Designing a minibinder against a GntR family regulator

A surface of exposed strands and loops, rich in arginine, asparagine and serine, is awkward to bind. Its polar groups are already well served by water, so a partner must replace the hydrogen bonds it displaces while making the most of a few hydrophobic side chains. Such was the site on this target, a GntR family transcriptional regulator from Oscillospiraceae.

The target sequence, possibly one domain of the protein, was: MSDFNFIYAEEHLSHREKAVYIYLRDRANVSGVCWPGIKTIARELGLSPRTVQRALADLERRQLIEKQNRRRSNGSLTSNLYRLTKHKTSQPPAKGGL

The starting minibinder, of 84 residues, was: SNYEERVIRRLKRKVRRILEEARREGIEVEKWYLEAEFRMPRRQLHIFLKKPLPVSVSKRIERDLLRELRRLGYNVRIDFVTKQ

Predicted complex (target, then binder):
Amino acid sequence: MSDFNFIYAEEHLSHREKAVYIYLRDRANVSGVCWPGIKTIARELGLSPRTVQRALADLERRQLIEKQNRRRSNGSLTSNLYRLTKHKTSQPPAKGGL
Amino acid sequence: SNYEERVIRRLKRKVRRILEEARREGIEVEKWYLEAEFRMPRRQLHIFLKKPLPVSVSKRIERDLLRELRRLGYNVRIDFVTKQ
Repeated sequence: MSDFNFIYAEEHLSHREKAVYIYLRDRANVSGVCWPGIKTIARELGLSPRTVQRALADLERRQLIEKQNRRRSNGSLTSNLYRLTKHKTSQPPAKGGL
Repeated sequence: SNYEERVIRRLKRKVRRILEEARREGIEVEKWYLEAEFRMPRRQLHIFLKKPLPVSVSKRIERDLLRELRRLGYNVRIDFVTKQ
């Protein structure tokens, strides 16, 4: 879709930020959501973890992604959940379970 | 496959039942996703909450869910998602 290609023409994003965005898009499920760890993104893109963190912060600042905390049942944090704000929903989210 | 789809539907029904019971107890579950596609190597249940739960509550919900899902022969990772 044409909305899928907007990232290539975005003049205010660096190449690294575009790469991170495209990576998240490739990993997102049908609801536009993914949860890769920072180290996984860094390894797969050949970037430092700090570069990935900065790219994610910029994408969030520009409202291209949303970040949410994920916790295990014991309360400890794990990798963040990222949602692509420009993702077109293919089905409604489960309303309290559906 | 048709088998996988039937299993996923049964899993979703059981998850729905347990989380609806939690909602009747006053737990504010906004939504949930069960990521159980055909390869099932990334079986994840994400439970979206308005606020973090007390540990005792989240462990109880996890226990109840895992008991039901294990009866079907599947293990699912469960996590709880909140806004920042």

All structures and binding outcomes here were computed, and none was measured. Each variant was built on the best design so far, the incumbent, and compared with it.

The first variant combined K31Y and K83E. Binder K31, in the first strand, had no lasting contact with the target, and K83, in a loop, only grazed target Q68. The variant was far inferior by the score and could not be placed reliably on the target. The sparse contacts of the two lysines did not explain why.

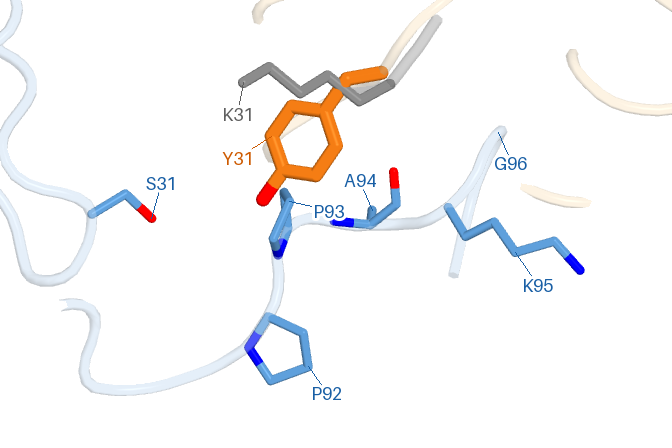
K31Y laid onto the earlier pose near target S31 and P92 to G96, with the old side chain gray, the new one orange and target residues blue. Only one of the repeated predictions is pictured each time, with dashes for its possible hydrogen bonds; the text goes by what most predictions agree on, which may be fewer bonds.

Next came W32Y, F80Y and V81Q. Binder W32, in the first strand, lay against A94, G96 and G97 of the target's tail. In the third strand, F80 paired its backbone with target R71 and touched R72 and S73, while V81 rested on target Q68, R70 and L81. The modelled interface deteriorated sharply, leaving no credible arrangement. Making three packing residues more polar may have raised the cost of burying them, though no single replacement could be blamed.

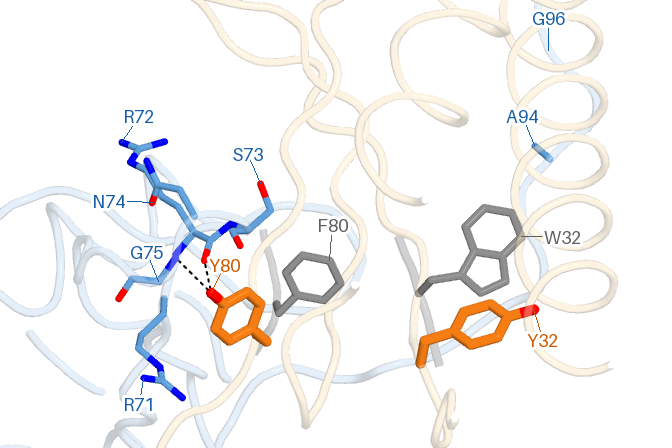
F80Y and W32Y, with target R71 to G75, A94 and G96.

L53I and K83I put isoleucine at two binder loop positions. L53 had no steady partner, and K83 just brushed target Q68. This variant underperformed badly in silico, and its binding mode was uncertain. Lost contacts could hardly account for that, although a beta-branched side chain can restrict a loop's shape.

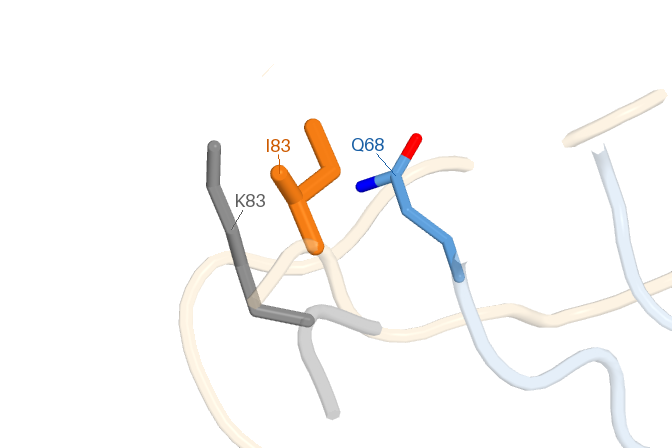
K83I laid onto the earlier pose beside target Q68.

D79S replaced a third-strand aspartate that lay against target R70 and formed a salt bridge with it. The modelled interface improved greatly, and the variant became the incumbent. Serine still touched R70 and now hydrogen-bonded to it, while binder F38 gained contact with target R27. An exposed salt bridge often repays little of its desolvation cost, so a small neutral partner may have suited this arginine better.

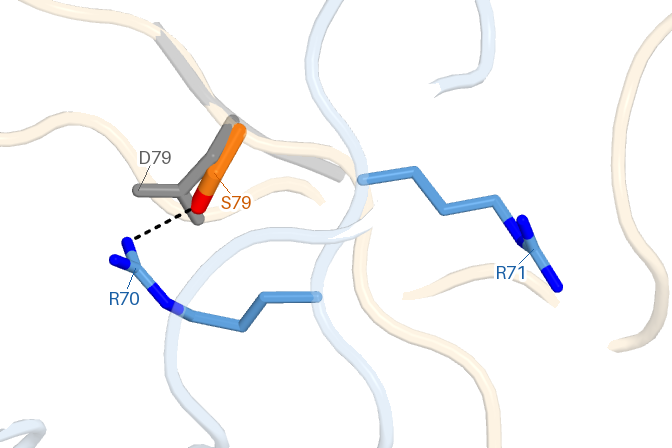
D79S with target R70 and R71.

With S79 in place, K12M, S58V and T82Q were tried together. K12, in the binder's first helix, skimmed target G96; S58, in the second, hydrogen-bonded to the backbone of target S73; and T82 paired its backbone with target N69. The result was far inferior by the score, with no dependable pose. Valine lacks serine's hydroxyl and glutamine favors strands less than threonine does, so either might have contributed.

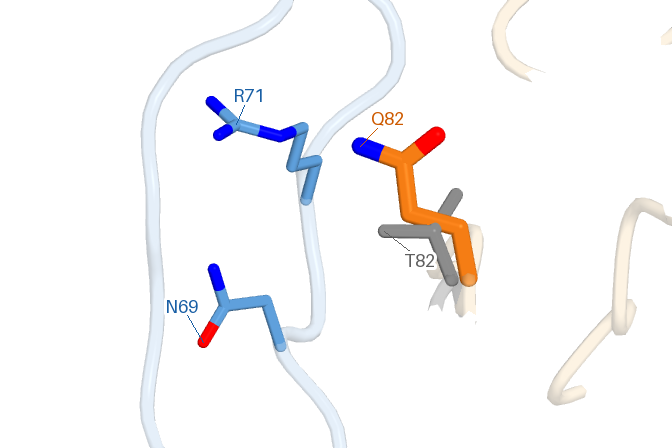
T82Q with target N69 and R71.

Another variant carried F38Q, E62Q and T82K. Binder F38 reached target R27 from a loop, E62 hydrogen-bonded to target S73 from the second helix, and T82 paired with target N69. It underperformed by a wide margin in silico, and no convincing complex emerged. Shifting the charge in the positive direction near an arginine-rich surface was one possible cause, and losing the aromatic contact another.

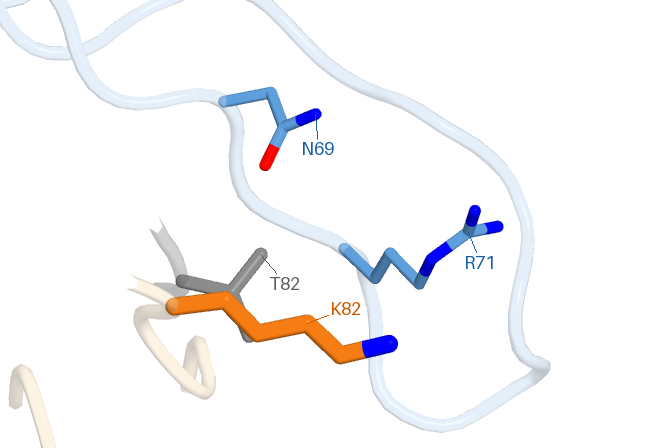
T82K with target N69 and R71.

W32F and P52R changed a binder tryptophan that now touched target G96 and a loop proline with no regular partner. This pair outperformed the incumbent in silico and was carried forward. F32 lay against target G96 and G97 and made a backbone hydrogen bond with G96, while binder V29 and Y33 gained contacts with target L98 and P93, respectively. R52 touched target R71 despite their like charges. The smaller ring perhaps let the tail settle along the first strand, but this variant could not separate the two effects.

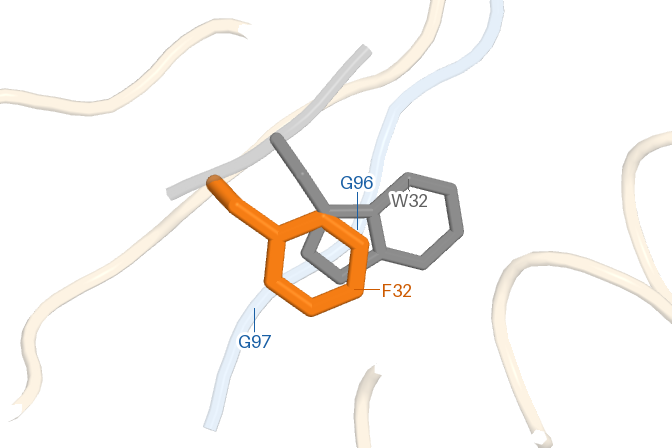
W32F with target G96 and G97, the old binder laid onto the new pose.

R52P then restored the proline, removing the positive charge beside target R71. By the score, little changed, and the incumbent kept R52. Proline also touched R71, although the contacts of binder V29 with target L98 and binder Y33 with target P93 disappeared. The preceding gain therefore seemed to belong mainly to W32F.

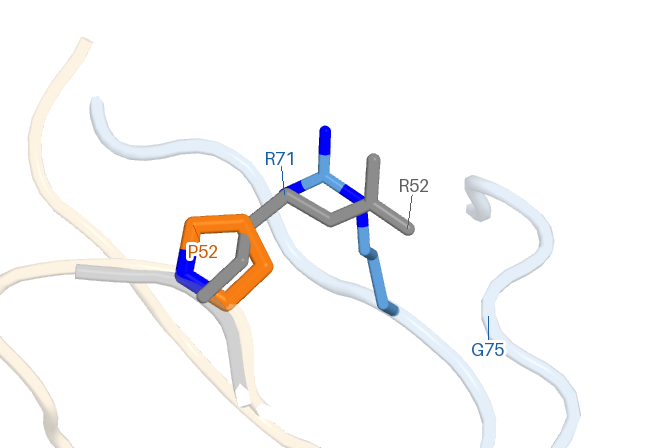
R52P with target R71 and G75.

K83E returned on its own, at a lysine that only brushed target Q68 and N69. The variant was level with the incumbent in silico and was not retained. Glutamate likewise grazed Q68, suggesting that charge mattered little here. That cast suspicion on K31Y in the first variant, though the background had since changed.

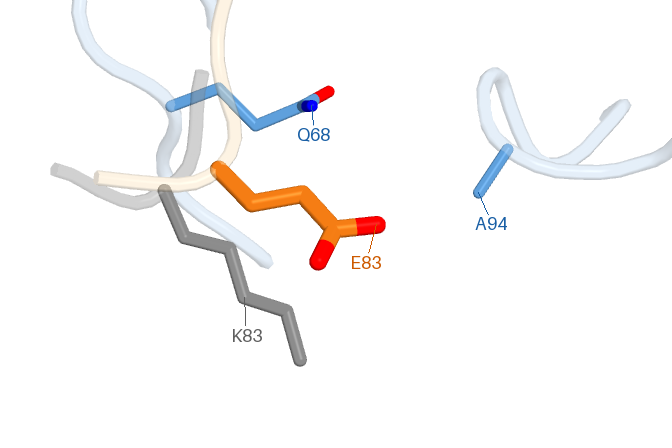
K83E with target Q68 and A94.

Q44L replaced a second-strand glutamine lying against target W35. The modelled interface deteriorated. Leucine touched the same tryptophan, so the contacts gave no clear explanation. Possibly the flat, polar amide suited a partly exposed indole better than a branched hydrocarbon did.

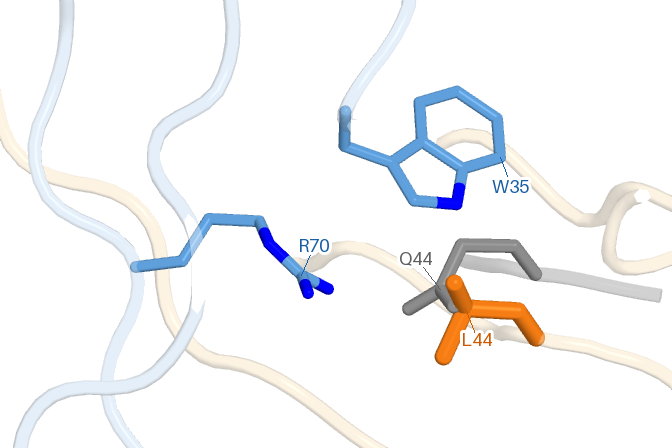
Q44L with target W35 and R70.

Y33F and F80W exchanged aromatics in two binder strands. Y33 had rested on target P93, A94 and K95, and F80 on target R72 and S73 while pairing with R71. The variant was inferior by the score. W80 kept the backbone pairing and added a hydrogen bond to S73 but lost R72, while F33 met target N29 and S31 in place of the tail. Either rearrangement could have outweighed the added bond.

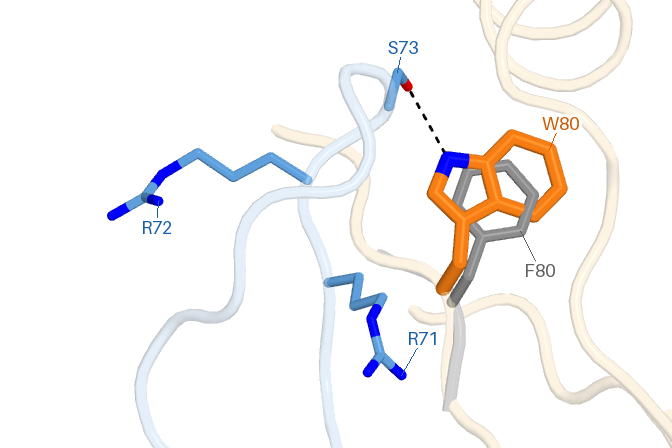
F80W with target R71, R72 and S73.

R42A shortened a binder loop arginine that hydrogen-bonded to the backbone of target R27 and leaned on N29 and W35. It underperformed in silico. Alanine kept no steady contact with the target, probably because a methyl group could not span the gap.

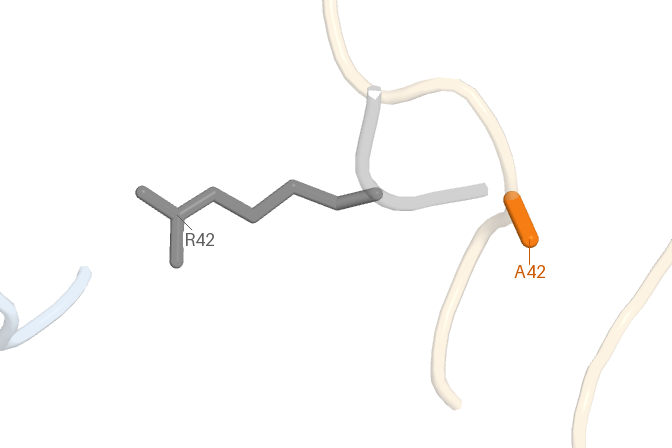
R42A, the old binder laid onto the new pose, with no target residue near enough to draw.

F32Q, F80Y and Q84T came as a set. Binder F32 and F80 made backbone bonds to target G96 and R71, respectively, while the terminal Q84 scarcely reached target N69 and R71. The modelled interface deteriorated severely, and no trustworthy pose remained. Both variants containing F80Y had now fared badly, but both also altered binder position 32, so the tyrosine's role stayed unresolved.

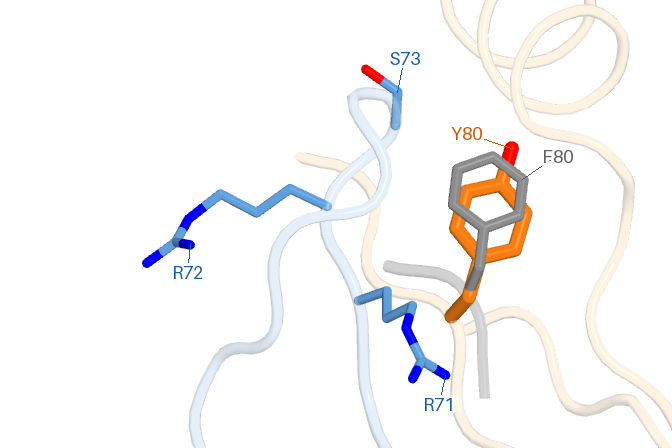
F80Y laid onto the earlier pose, with target R71, R72 and S73.

F32W and E37N brought back tryptophan where phenylalanine held target G96 and G97, and shortened a loop glutamate hydrogen-bonded to target N29. By the score this was inferior. W32 touched G97 but lacked the backbone bond, and N37 had no steady partner. The tail contacts of binder V29 with L98 and binder Y33 with P93 also went, although binder S58 regained its bond to target S73. This fitted a preference for phenylalanine, but E37N may have shared the cost.

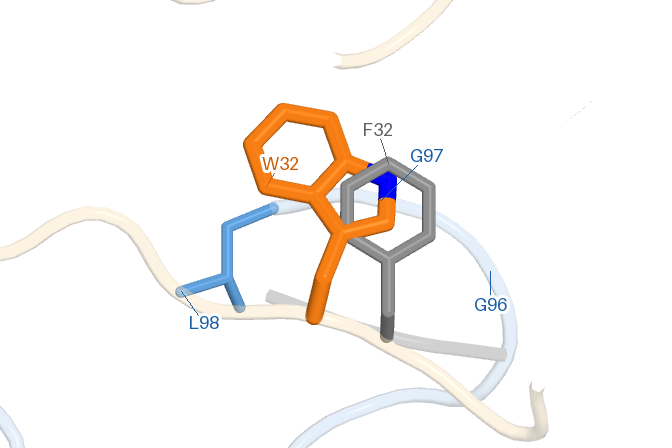
F32W with target G96, G97 and L98, the old binder laid onto the new pose.

K12D, R16Q and K83I replaced three basic binder residues. From the first helix, K12 and R16 hydrogen-bonded to the backbone of target K95 and G97, respectively, while K83 lay at the fringe of target Q68 and N69. The variant underperformed heavily in silico and found no well-defined position. Losing the helix's hold on the tail was a plausible reason, although K83I had also appeared in an earlier large setback.

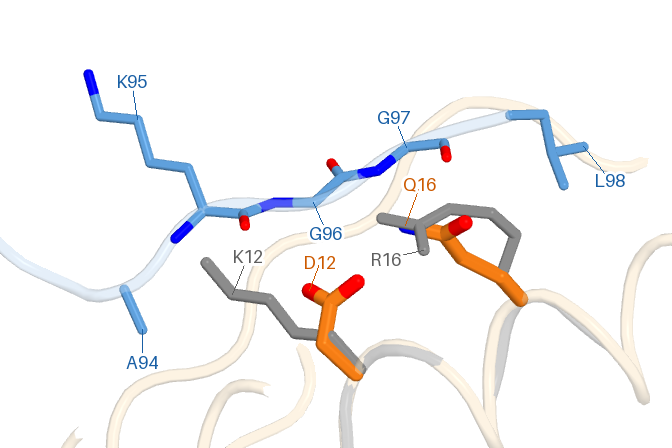
R16Q and K12D laid onto the earlier pose, with target A94 to L98.

H46N changed a second-strand histidine resting on target W35 and L81. The score hardly moved, and the incumbent stayed. Asparagine only skimmed target W35, R70 and L81, and binder F48 lost contact with target Q68. The histidine's packing apparently contributed less than its position suggested.

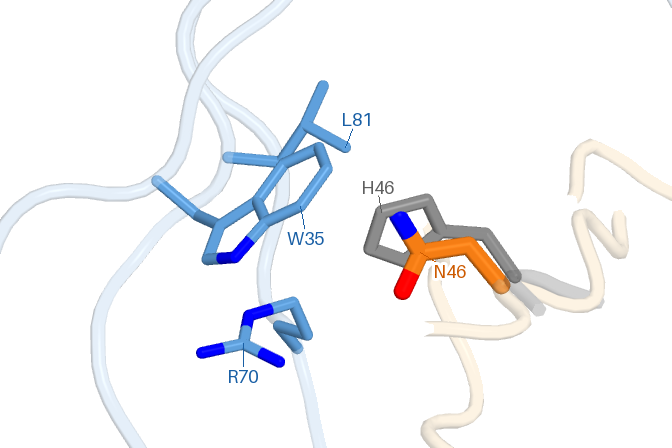
H46N with target W35, R70 and L81.

R42E reversed the charge of the binder arginine that reached target R27, N29 and W35. This variant roughly matched the incumbent in silico and was not adopted. Glutamate kept only the W35 contact, while binder Q44 gained a hydrogen bond to target R70. Set beside R42A, this suggested that reaching the tryptophan mattered more than positive charge, though the new bond may have compensated.

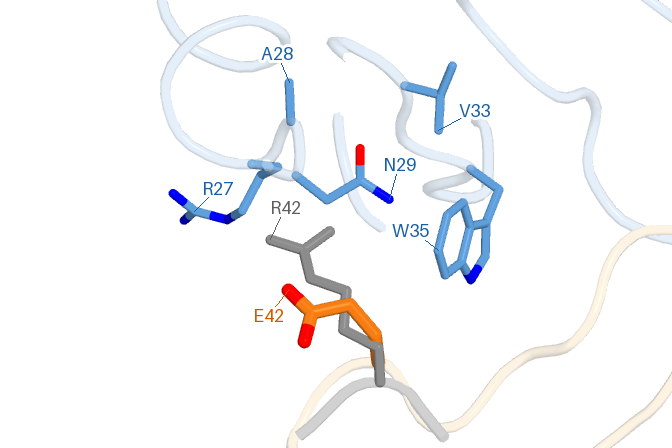
R42E with target R27, A28, N29, V33 and W35.

Y33M, E35D and E62D replaced a ring and shortened two acids. Binder Y33 lay along target P93 to K95, E35 touched target P93 and formed a salt bridge with target R83, and E62 hydrogen-bonded to target S73. The variant was superior by the score and became the incumbent. Binder M33 now met target V33, and binder D35 met target W35. D62 touched S73 without the hydrogen bond, while binder S58 recovered its bond to that serine's backbone. Closer engagement with the target's hydrophobic side chains may have helped, but no replacement could be credited alone.

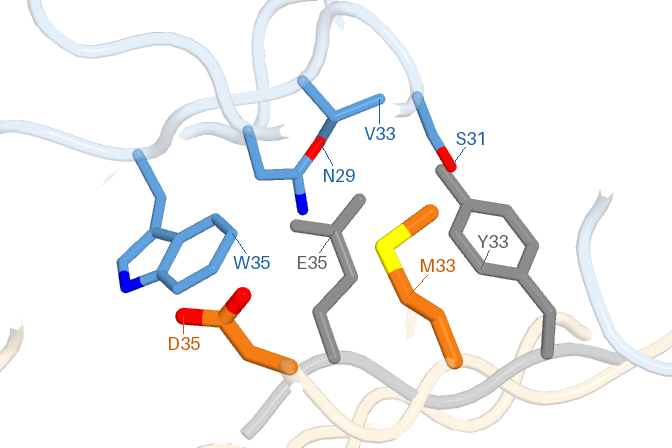
Y33M and E35D with target N29, S31, V33 and W35, the old binder laid onto the new pose.

That variant was the best overall. It carried W32F, Y33M, E35D, P52R, E62D and D79S, far outperformed the starting design in silico, and had a confidently predicted interface.

Its sequence was: SNYEERVIRRLKRKVRRILEEARREGIEVEKFMLDAEFRMPRRQLHIFLKKRLPVSVSKRIDRDLLRELRRLGYNVRISFVTKQ

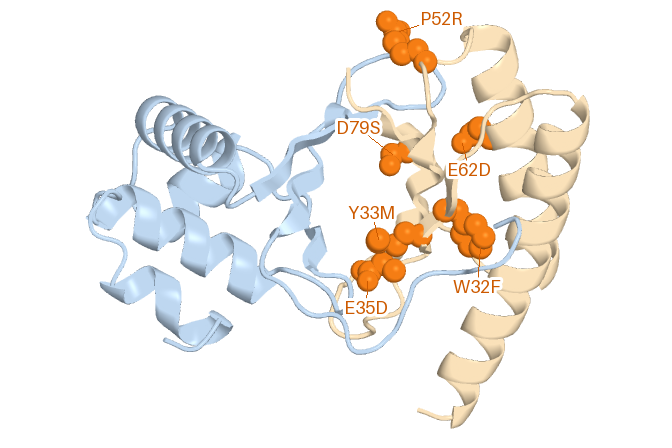
The whole final complex, with the target pale blue, the binder pale orange and side chains that differ from the start as orange spheres.

The predictions favored a binder that paired its third strand with target N69 and R71, through the backbones of T82 and F80, with V81 packed between them against target Q68, R70 and L81. The clearest side-chain preference was at binder position 79, where small, neutral serine suited target R70 far better than aspartate. Alongside, binder V55, S58, K59 and D62 covered target S73 and N74. Near target W35, the models preferred glutamine to leucine at binder position 44 and a long side chain of either charge to alanine at 42. Binder M33, D35 and D62 were favored as a group.

For the target's tail, the predictions favored phenylalanine at binder position 32, which in the final model joined binder R16, L19, E20 and R23 around target L98. The tail's contacts shifted between models, so that geometry deserved less trust. Binder positions 46, 52 and 83 tolerated the single replacements tried. What the predictions discouraged was cutting position 42 back to alanine, assuming that a tryptophan needs a more hydrophobic neighbor and, on the evidence of combined replacements only, making positions 32 and 80 more polar or stripping basic residues from the first helix.